Substitutions in a minibinder against the Sen15 domain-containing protein of Cunninghamellaceae

Target, a tRNA-splicing endonuclease subunit Sen15 domain-containing protein (possibly one domain of it): MSALLTSQYNNVQTLALQFPETSALILQVYQDLALNKQWKTIQPISIPDLQTCVLHCREPGSDWLVIVPIRHDQELSLNKITQTFGILENTQLAENIPFKKLTFGIVARDSTVLYYHISKDLVPPKEH

Starting minibinder, 63 residues: DKKKKIYYLIIAEPPDDKKNTKKKKELAWEILYWFIKIFKEDMEEDDDDDDGEDVIVRFEIKN

Co-folded model of the target and the binder:
């Protein structure tokens, strides 16, 4: 049990170090999921087109999430969000299911991690 | 109704820490407002949208 958690942490750290500009954010979000929320399934995935790693993970009993670590003061726009969806749709994360949801793990200045789930749906709630 | 519409639903999770919940709720609202401002500015300021897509954004707080 403890050795498995250490191995997962080392894997996340190794991949995060490939992206020095976001490595601290990746590890901070990982630690929040692993230590504070105690999620056991957290897989780092390198996404070079985003110049970062995302965390492919799930809460026990729930569906999988793709969490993109970002800092609260990072420049973000509608175009950037749309591009992020497009990039992730072209990765192995989307090969089985249409990619309709991502989560930003936003790291605030006091190291609190806030999670914002963004769902991309082409059909609004039924109105007919 | 063939037009492509991109509907973004943004759901903010409240922090799990019950201590200092008031400050964390204020921070979560500040960040949500920042998201709203980004989407509002992109939709209002850009008149040269060559995609022609309609973008609809809705924000909620998860309870």
């Amino acid at each position: 049990m403890s050795a498995l958690l250490t191995s997962q942490y080392n894997n996340v750290q190794t991949l995060a170090l490939q992206f020095p500009e976001t490595s601290a954010l990746i590890l901070q979000v990982y630690q929040d999921l692993a230590l504070n929320k105690q999620w056991k399934t957290i897989q780092p995935i390198s996404i070079p087109d985003l110049q970062t790693c995302v965390l492919h993970c799930r809460e026990p009993g729930s569906d999988w999430l793709v969490i993109v670590p970002i800092r609260h003061d990072q420049e973000l726009s509608l175009n950037k969000i749309t591009q992020t969806f497009g990039i992730l749709e072209n990765t192995q994360l989307a090969e089985n299911i249409p990619f309709k949801k991502l989560t930003f793990g936003i790291v605030a200045r006091d190291s609190t991690v806030l999670y914002y789930h963004i769902s991309k749906d082409l059909v609004p709630p039924k109105e007919h | 109704d063939k037009k492509k519409k991109i509907y973004y639903l943004i759901i903010a999770e409240p922090p799990d820490d019950k201590k200092n919940t008031k400050k964390k709720k204020e921070l979560a609202w500040e960040i949500l407002y920042w998201f709203i401002k980004i989407f509002k500015e992109d939709m209002e300021e850009d008149d040269d949208d060559d995609d022609g897509e309609d973008v609809i954004v809705r924000f909620e707080i998860k309870n």

The site centered on the target strand that includes Leu114 through Lys120. In the starting model, the binder's first strand paired with it through backbone hydrogen bonds, while the binder's first helix lay across a largely nonpolar surface including Leu76, Leu78, Ile106 and Tyr116. All structures were computed, and every effect described here came from a model's assessment of the interface, not from measurement. Each mutant was made from the best design so far, the incumbent, and compared with it.

The first mutant was Y8W. Binder Tyr8, on the pairing strand, lay against target Leu78, Phe85, Ile118 and Lys120 and hydrogen-bonded to Thr82. The result was a predicted gain, and Y8W became the incumbent. Trp8 gave up the hydrogen bond but kept the other neighbors and reached target Ile81. The larger ring probably filled this mostly hydrophobic pocket well enough to outweigh the lost bond.

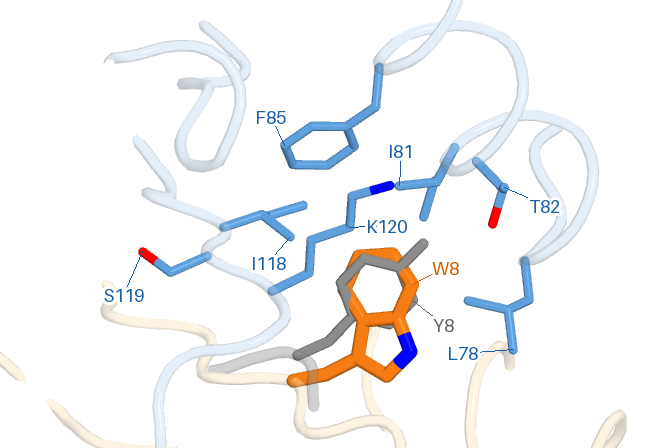
Y8W with target Leu78, Ile81, Thr82, Phe85, Ile118 and Lys120, showing the old side chain in gray, the new one in orange and target residues in blue. These views use one predicted model apiece and draw its polar contacts as dashes; only those that persist from model to model count as bonds in the text.

L9Q changed the next strand residue, which shared a backbone hydrogen bond with target Ser119. Predicted binding was about the same, and the incumbent stayed. Gln9 preserved the bond, as might be expected of an interaction that does not involve the side chain.

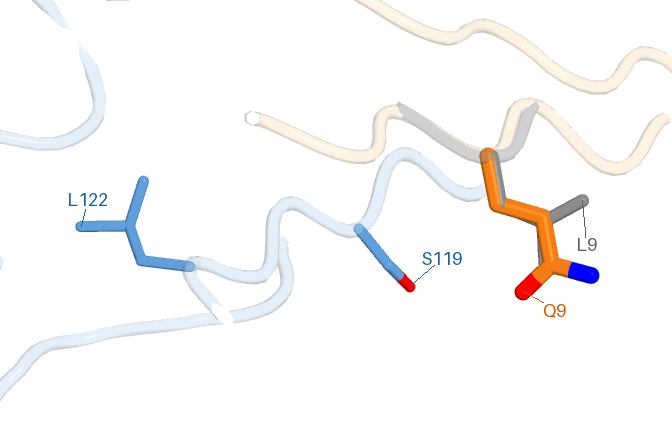
L9Q beside target Ser119 and Leu122.

In Y7V, the residue replaced was a strand tyrosine that paired with the backbone of target Asp121 and touched Val123. The calculation had no real preference, so Tyr7 was retained. Val7 kept the pairing and lost the side-chain contact, while binder Lys5 formed a backbone bond with target Val123. The ring appeared dispensable.

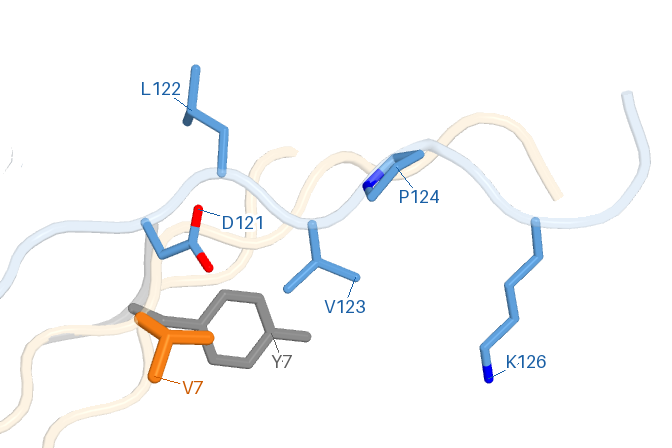
Y7V with target Asp121, Leu122, Val123 and Pro124.

I31V shortened a helix residue that rested on target Ile106 and Tyr116. This brought neither a predicted gain nor a loss and was not kept. Val31 touched Leu114 and Tyr116 instead, perhaps trading one hydrophobic contact for a comparable one.

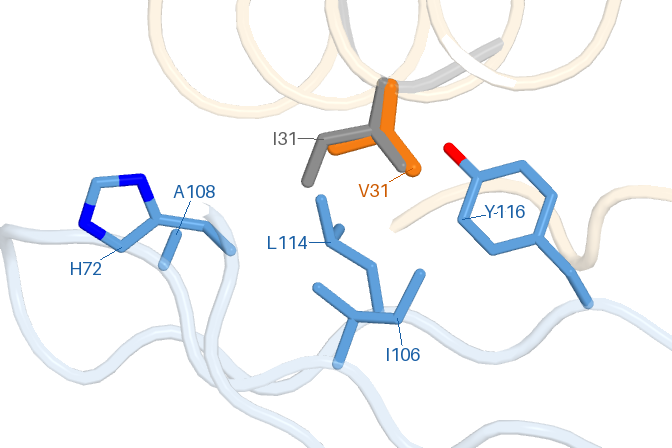
I31V among target Ile106, Leu114 and Tyr116.

A12T was made on the pairing strand, where the alanine methyl group sat against target Tyr116. It was predicted to weaken binding greatly and was rejected. Thr12 still touched Tyr116 and added a hydrogen bond to the backbone of target Tyr115, but binder Glu13 lost its side-chain contact with Tyr115, and contacts along the helix shifted. A branched side chain may have been too bulky for this spot.

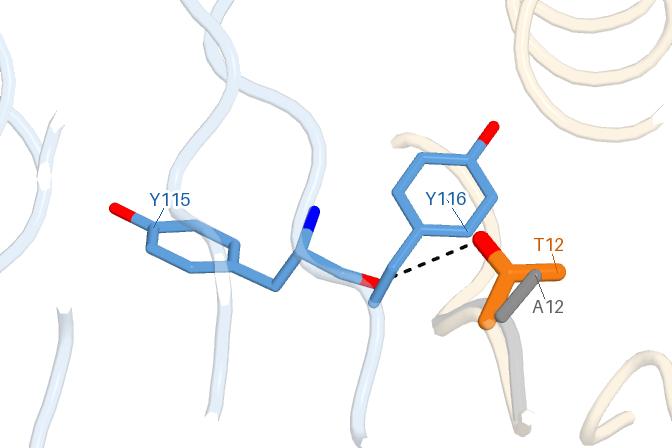
A12T next to target Tyr115 and Tyr116.

A28V enlarged an alanine in the helix, one that touched target Leu114 and hydrogen-bonded through its backbone to Tyr116. The calculation favored it, and it joined Y8W in the incumbent. Val28 had the same partners, and farther along the helix binder Ile38 picked up target Leu78. The extra nonpolar bulk plausibly made a snugger fit, though the contacts alone did not establish this.

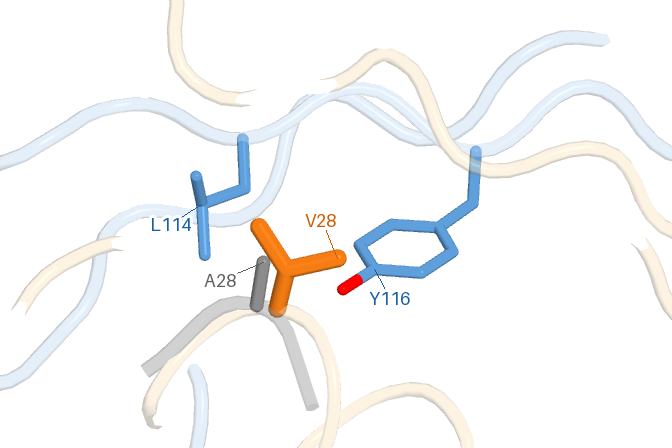
A28V with target Leu114 and Tyr116.

V28L then lengthened the same side chain, which lay on target Leu114. The mutant was expected to bind about as well, and valine stayed. Leu28 kept the backbone bond but leaned on Tyr116 in place of Leu114, so the added length seemed to move the contact without improving it.

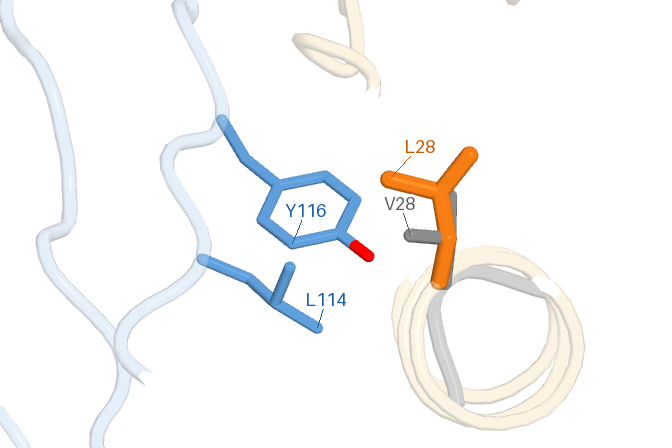
V28L against target Leu114 and Tyr116.

L9R+W29Y paired a strand substitution with one in the helix. In the incumbent, Leu9 bonded to the backbone of target Ser119 and touched Leu122, whereas Trp29 had no consistent target partner. Predicted binding hardly moved, and neither substitution was adopted. Arg9 kept only the backbone bond and Tyr29 found no lasting contact, suggesting that the Leu122 contact mattered little.

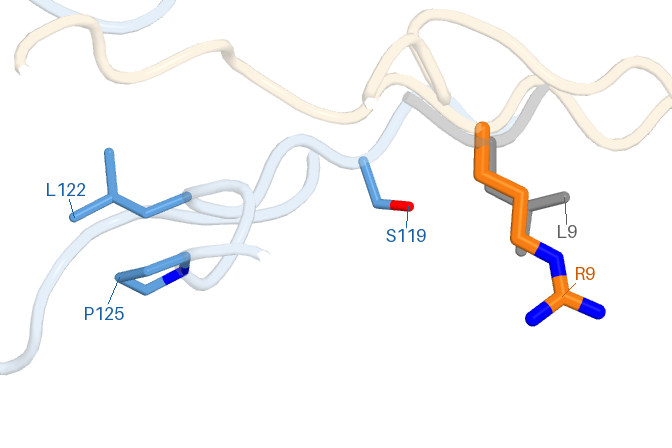
L9R near target Ser119, Leu122 and Pro125.

E13K+E60N replaced two glutamates. Binder Glu13, just past the pairing strand, bonded to the backbone of target Tyr115, lay against Tyr115 and His117, and hydrogen-bonded to His117. Glu60, on the binder's second strand, had no regular target contact. A large predicted loss followed, and the pair was discarded. The model could no longer place the binder reliably, so new contacts could not be read. Charge reversal beside His117 was a plausible cause, but the two substitutions were not separated.

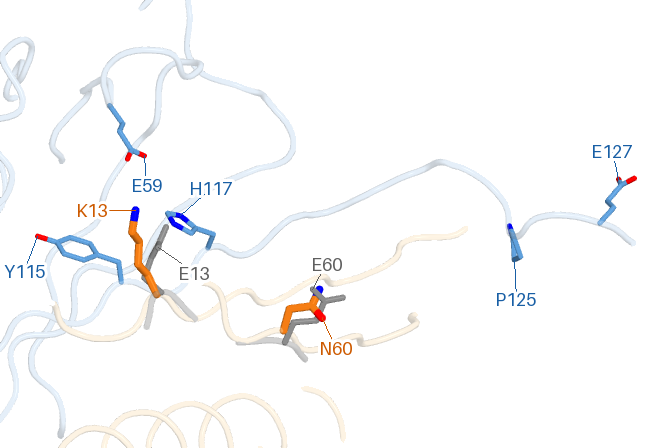
E13K and E60N with target Glu59, Tyr115, His117 and Glu127.

L32I+R58L involved helix residue Leu32, which contacted target Tyr116, and second-strand Arg58, which had no stable contact with the target. The calculation rated the mutant level with the incumbent, which remained. Ile32 only grazed Tyr116 and Leu58 gained no partner. Binder Ile10 now reached Tyr116, possibly making up the difference.

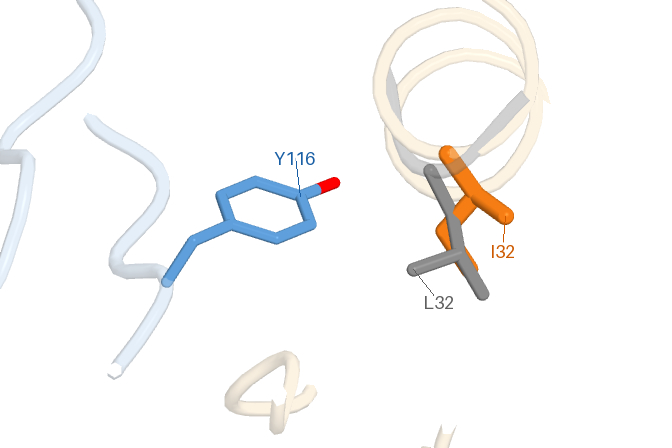
L32I beside target Tyr116.

F39R put a positive charge in place of a helix phenylalanine that rested on target Leu78. The mutant was expected to be a much weaker binder and was dropped. No dependable binding arrangement emerged. Burying a charge against this nonpolar patch would likely be costly, and losing the ring could also have disturbed the binder's own core.

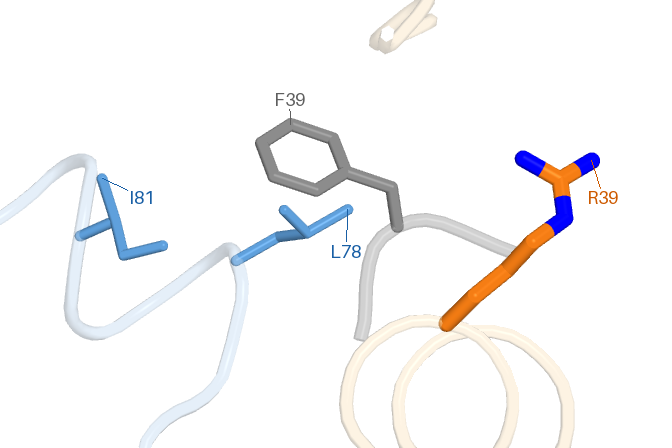
F39R with target Leu78 and Ile81.

L9M+K24R altered Leu9, with its Ser119 backbone bond and Leu122 contact on the target, and helix residue Lys24, which just brushed target Thr112. No appreciable change was predicted, and the incumbent held. Met9 kept the bond without touching Leu122, and Arg24 was as marginal as the lysine. Neither side chain seemed to carry much of the interface.

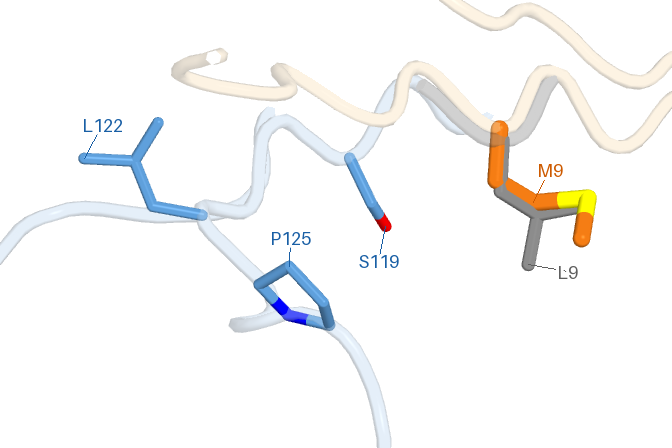
L9M near target Ser119, Leu122 and Pro125.

L9Q+D42A combined glutamine at that same strand position with the removal of a helix aspartate. Binder Asp42 had touched target Leu78 and hydrogen-bonded to its backbone. The pair was predicted to strengthen binding, and both entered the incumbent. Gln9 kept the Ser119 bond but not the Leu122 contact. Ala42 lost its hydrogen bond yet stayed against Leu78, which binder Val55 now also touched. Removing a charge from this hydrophobic cluster may have helped. The earlier neutral result for L9Q pointed toward D42A, but it came from a different background and left the credit uncertain.

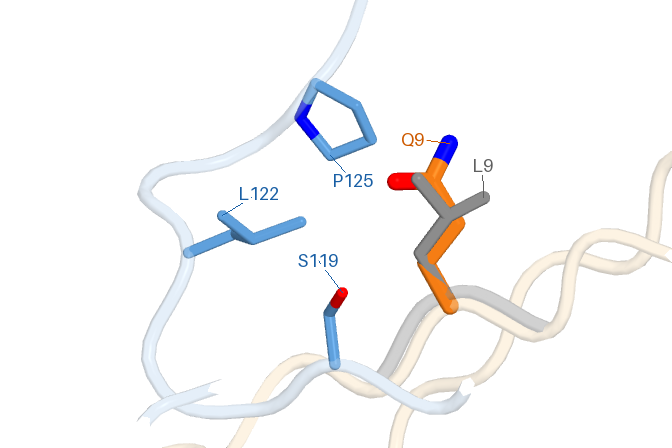
L9Q with target Ser119, Leu122 and Pro125.

A12F placed an aromatic ring where the strand alanine met target Tyr116. It was strongly disfavored by the calculation, so Ala12 remained. Phe12 reached both Leu114 and Tyr116, but binder Val28 lost its backbone bond to Tyr116 and Glu13 no longer lay against target His117. Together with A12T, this suggested a tight space in which anything larger displaced neighboring interactions.

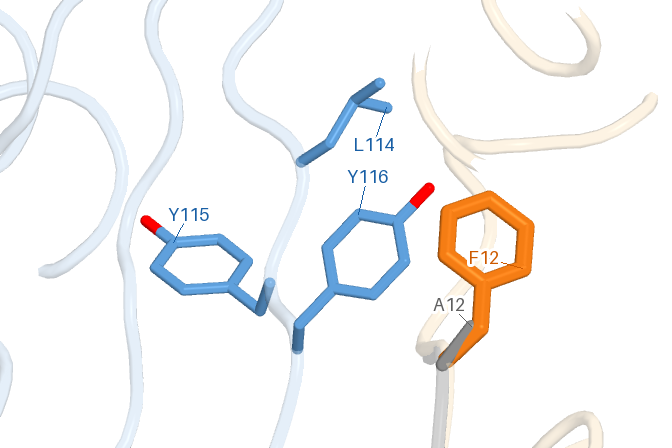
A12F with target Leu114, Tyr115 and Tyr116.

I11V trimmed a strand residue that paired with the backbone of target His117 and touched its side chain. Predicted binding was essentially unchanged, and Ile11 stayed. Val11 preserved both interactions, so the extra carbon apparently added little.

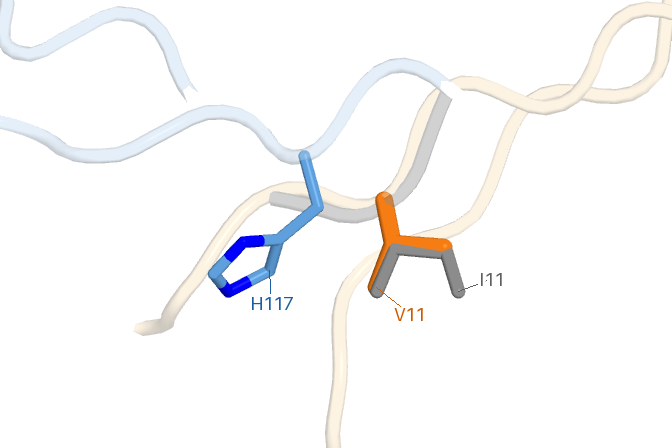
I11V beside target His117.

In I10V+K62R, strand residue Ile10 had lain on target Ile118, while Lys62, near the binder's C terminus, had no persistent target contact. The outcome was a computed tie, and the pair was not carried forward. Val10 still met Ile118. Arg62 came near the like charge of target Lys101, with no evident net penalty.

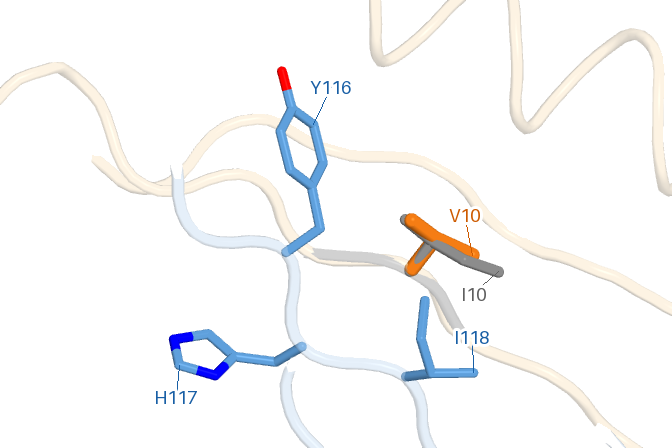
I10V with target Tyr116, His117 and Ile118.

I10V was next made alone, again shortening the side chain against target Ile118. It too left predicted binding where it was and did not replace the incumbent. The contact survived, indicating that valine was sufficient and that the previous result had probably not hidden opposing effects.

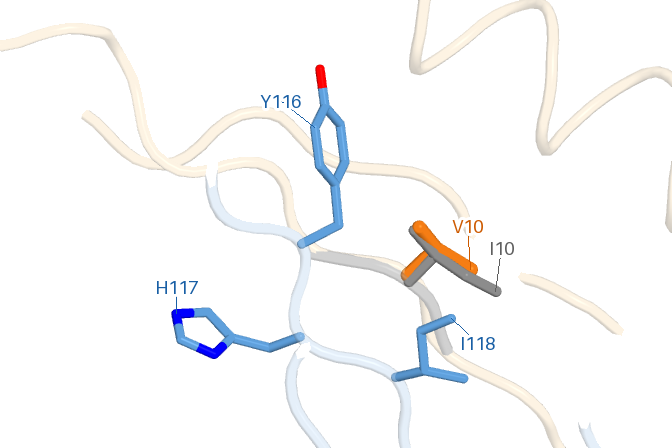
I10V alone, with target Tyr116, His117 and Ile118.

I11V+K19R changed the strand partner of target His117 along with a loop lysine that had no sustained target contact. The calculation neither favored nor disfavored the pair, and it was set aside. Val11 again kept both His117 interactions and Arg19 remained unengaged, consistent with two conservative substitutions.

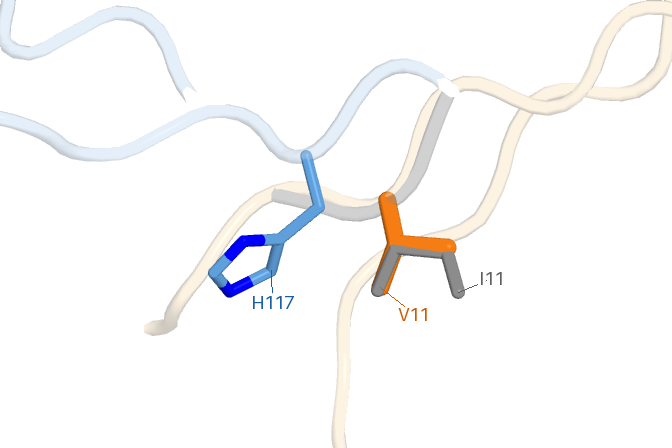
I11V against target His117.

W34S removed a large helix side chain that covered target Ile70, His72 and Leu76. The mutant was expected to bind about as well as the incumbent, which kept Trp34. Ser34 made no steady contact with the target. The contacts did not explain why so much packing could be lost without a predicted cost.

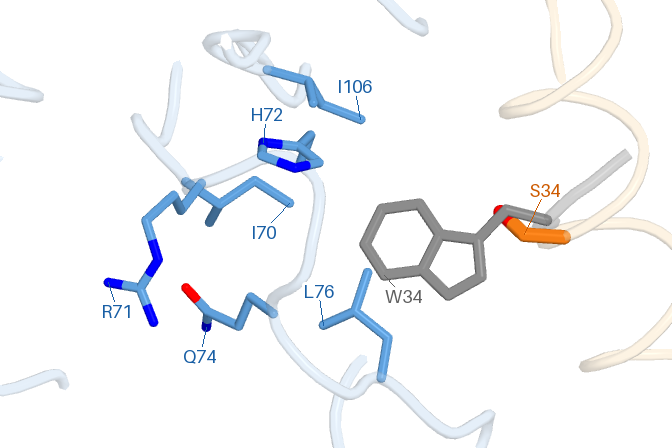
W34S with target Ile70, His72 and Leu76.

The best design overall was Y8W+L9Q+A28V+D42A. It was expected to be a much stronger binder than the starting design, and its interface was modelled with confidence.

Final sequence: DKKKKIYWQIIAEPPDDKKNTKKKKELVWEILYWFIKIFKEAMEEDDDDDDGEDVIVRFEIKN

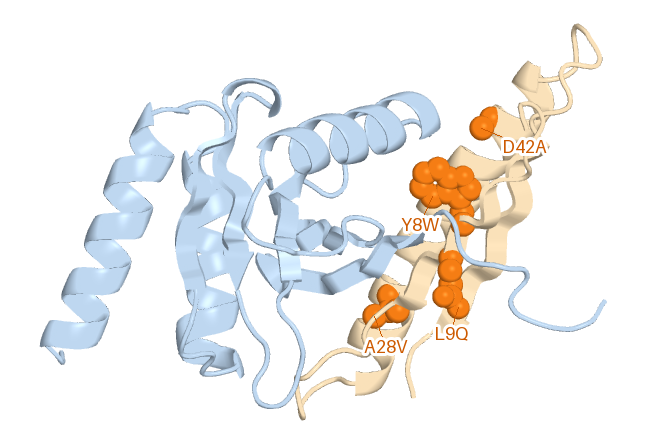
The whole final complex, with the target in pale blue, the binder in pale orange and the side chains that differ from the start as orange spheres.

Taken together, the predictions favored a binder whose backbone paired with target Tyr115, His117, Ser119 and Asp121 and whose helix covered the adjoining hydrophobic surface. On the binder strand, they preferred tryptophan to tyrosine at position 8, in the pocket formed by target Leu78, Ile81, Phe85 and Ile118, and alanine at position 12 against Tyr116. On the helix, they favored valine or leucine at 28 near target Leu114 and Tyr116, phenylalanine over arginine at 39 and, less certainly, a small uncharged residue at 42, the latter two both against Leu78. Binder Phe35 and Ile38 also lay in this interface but were not varied.

Binder positions 10, 11 and 31 accepted isoleucine or valine, position 9 took nonpolar, polar or charged side chains, and the rings at 7 and 34 could be removed with little predicted effect. The calculations argued against added bulk at 12, against charge facing target Leu78 and, on the evidence of a double mutant only, against reversing the charge of binder Glu13 beside target His117.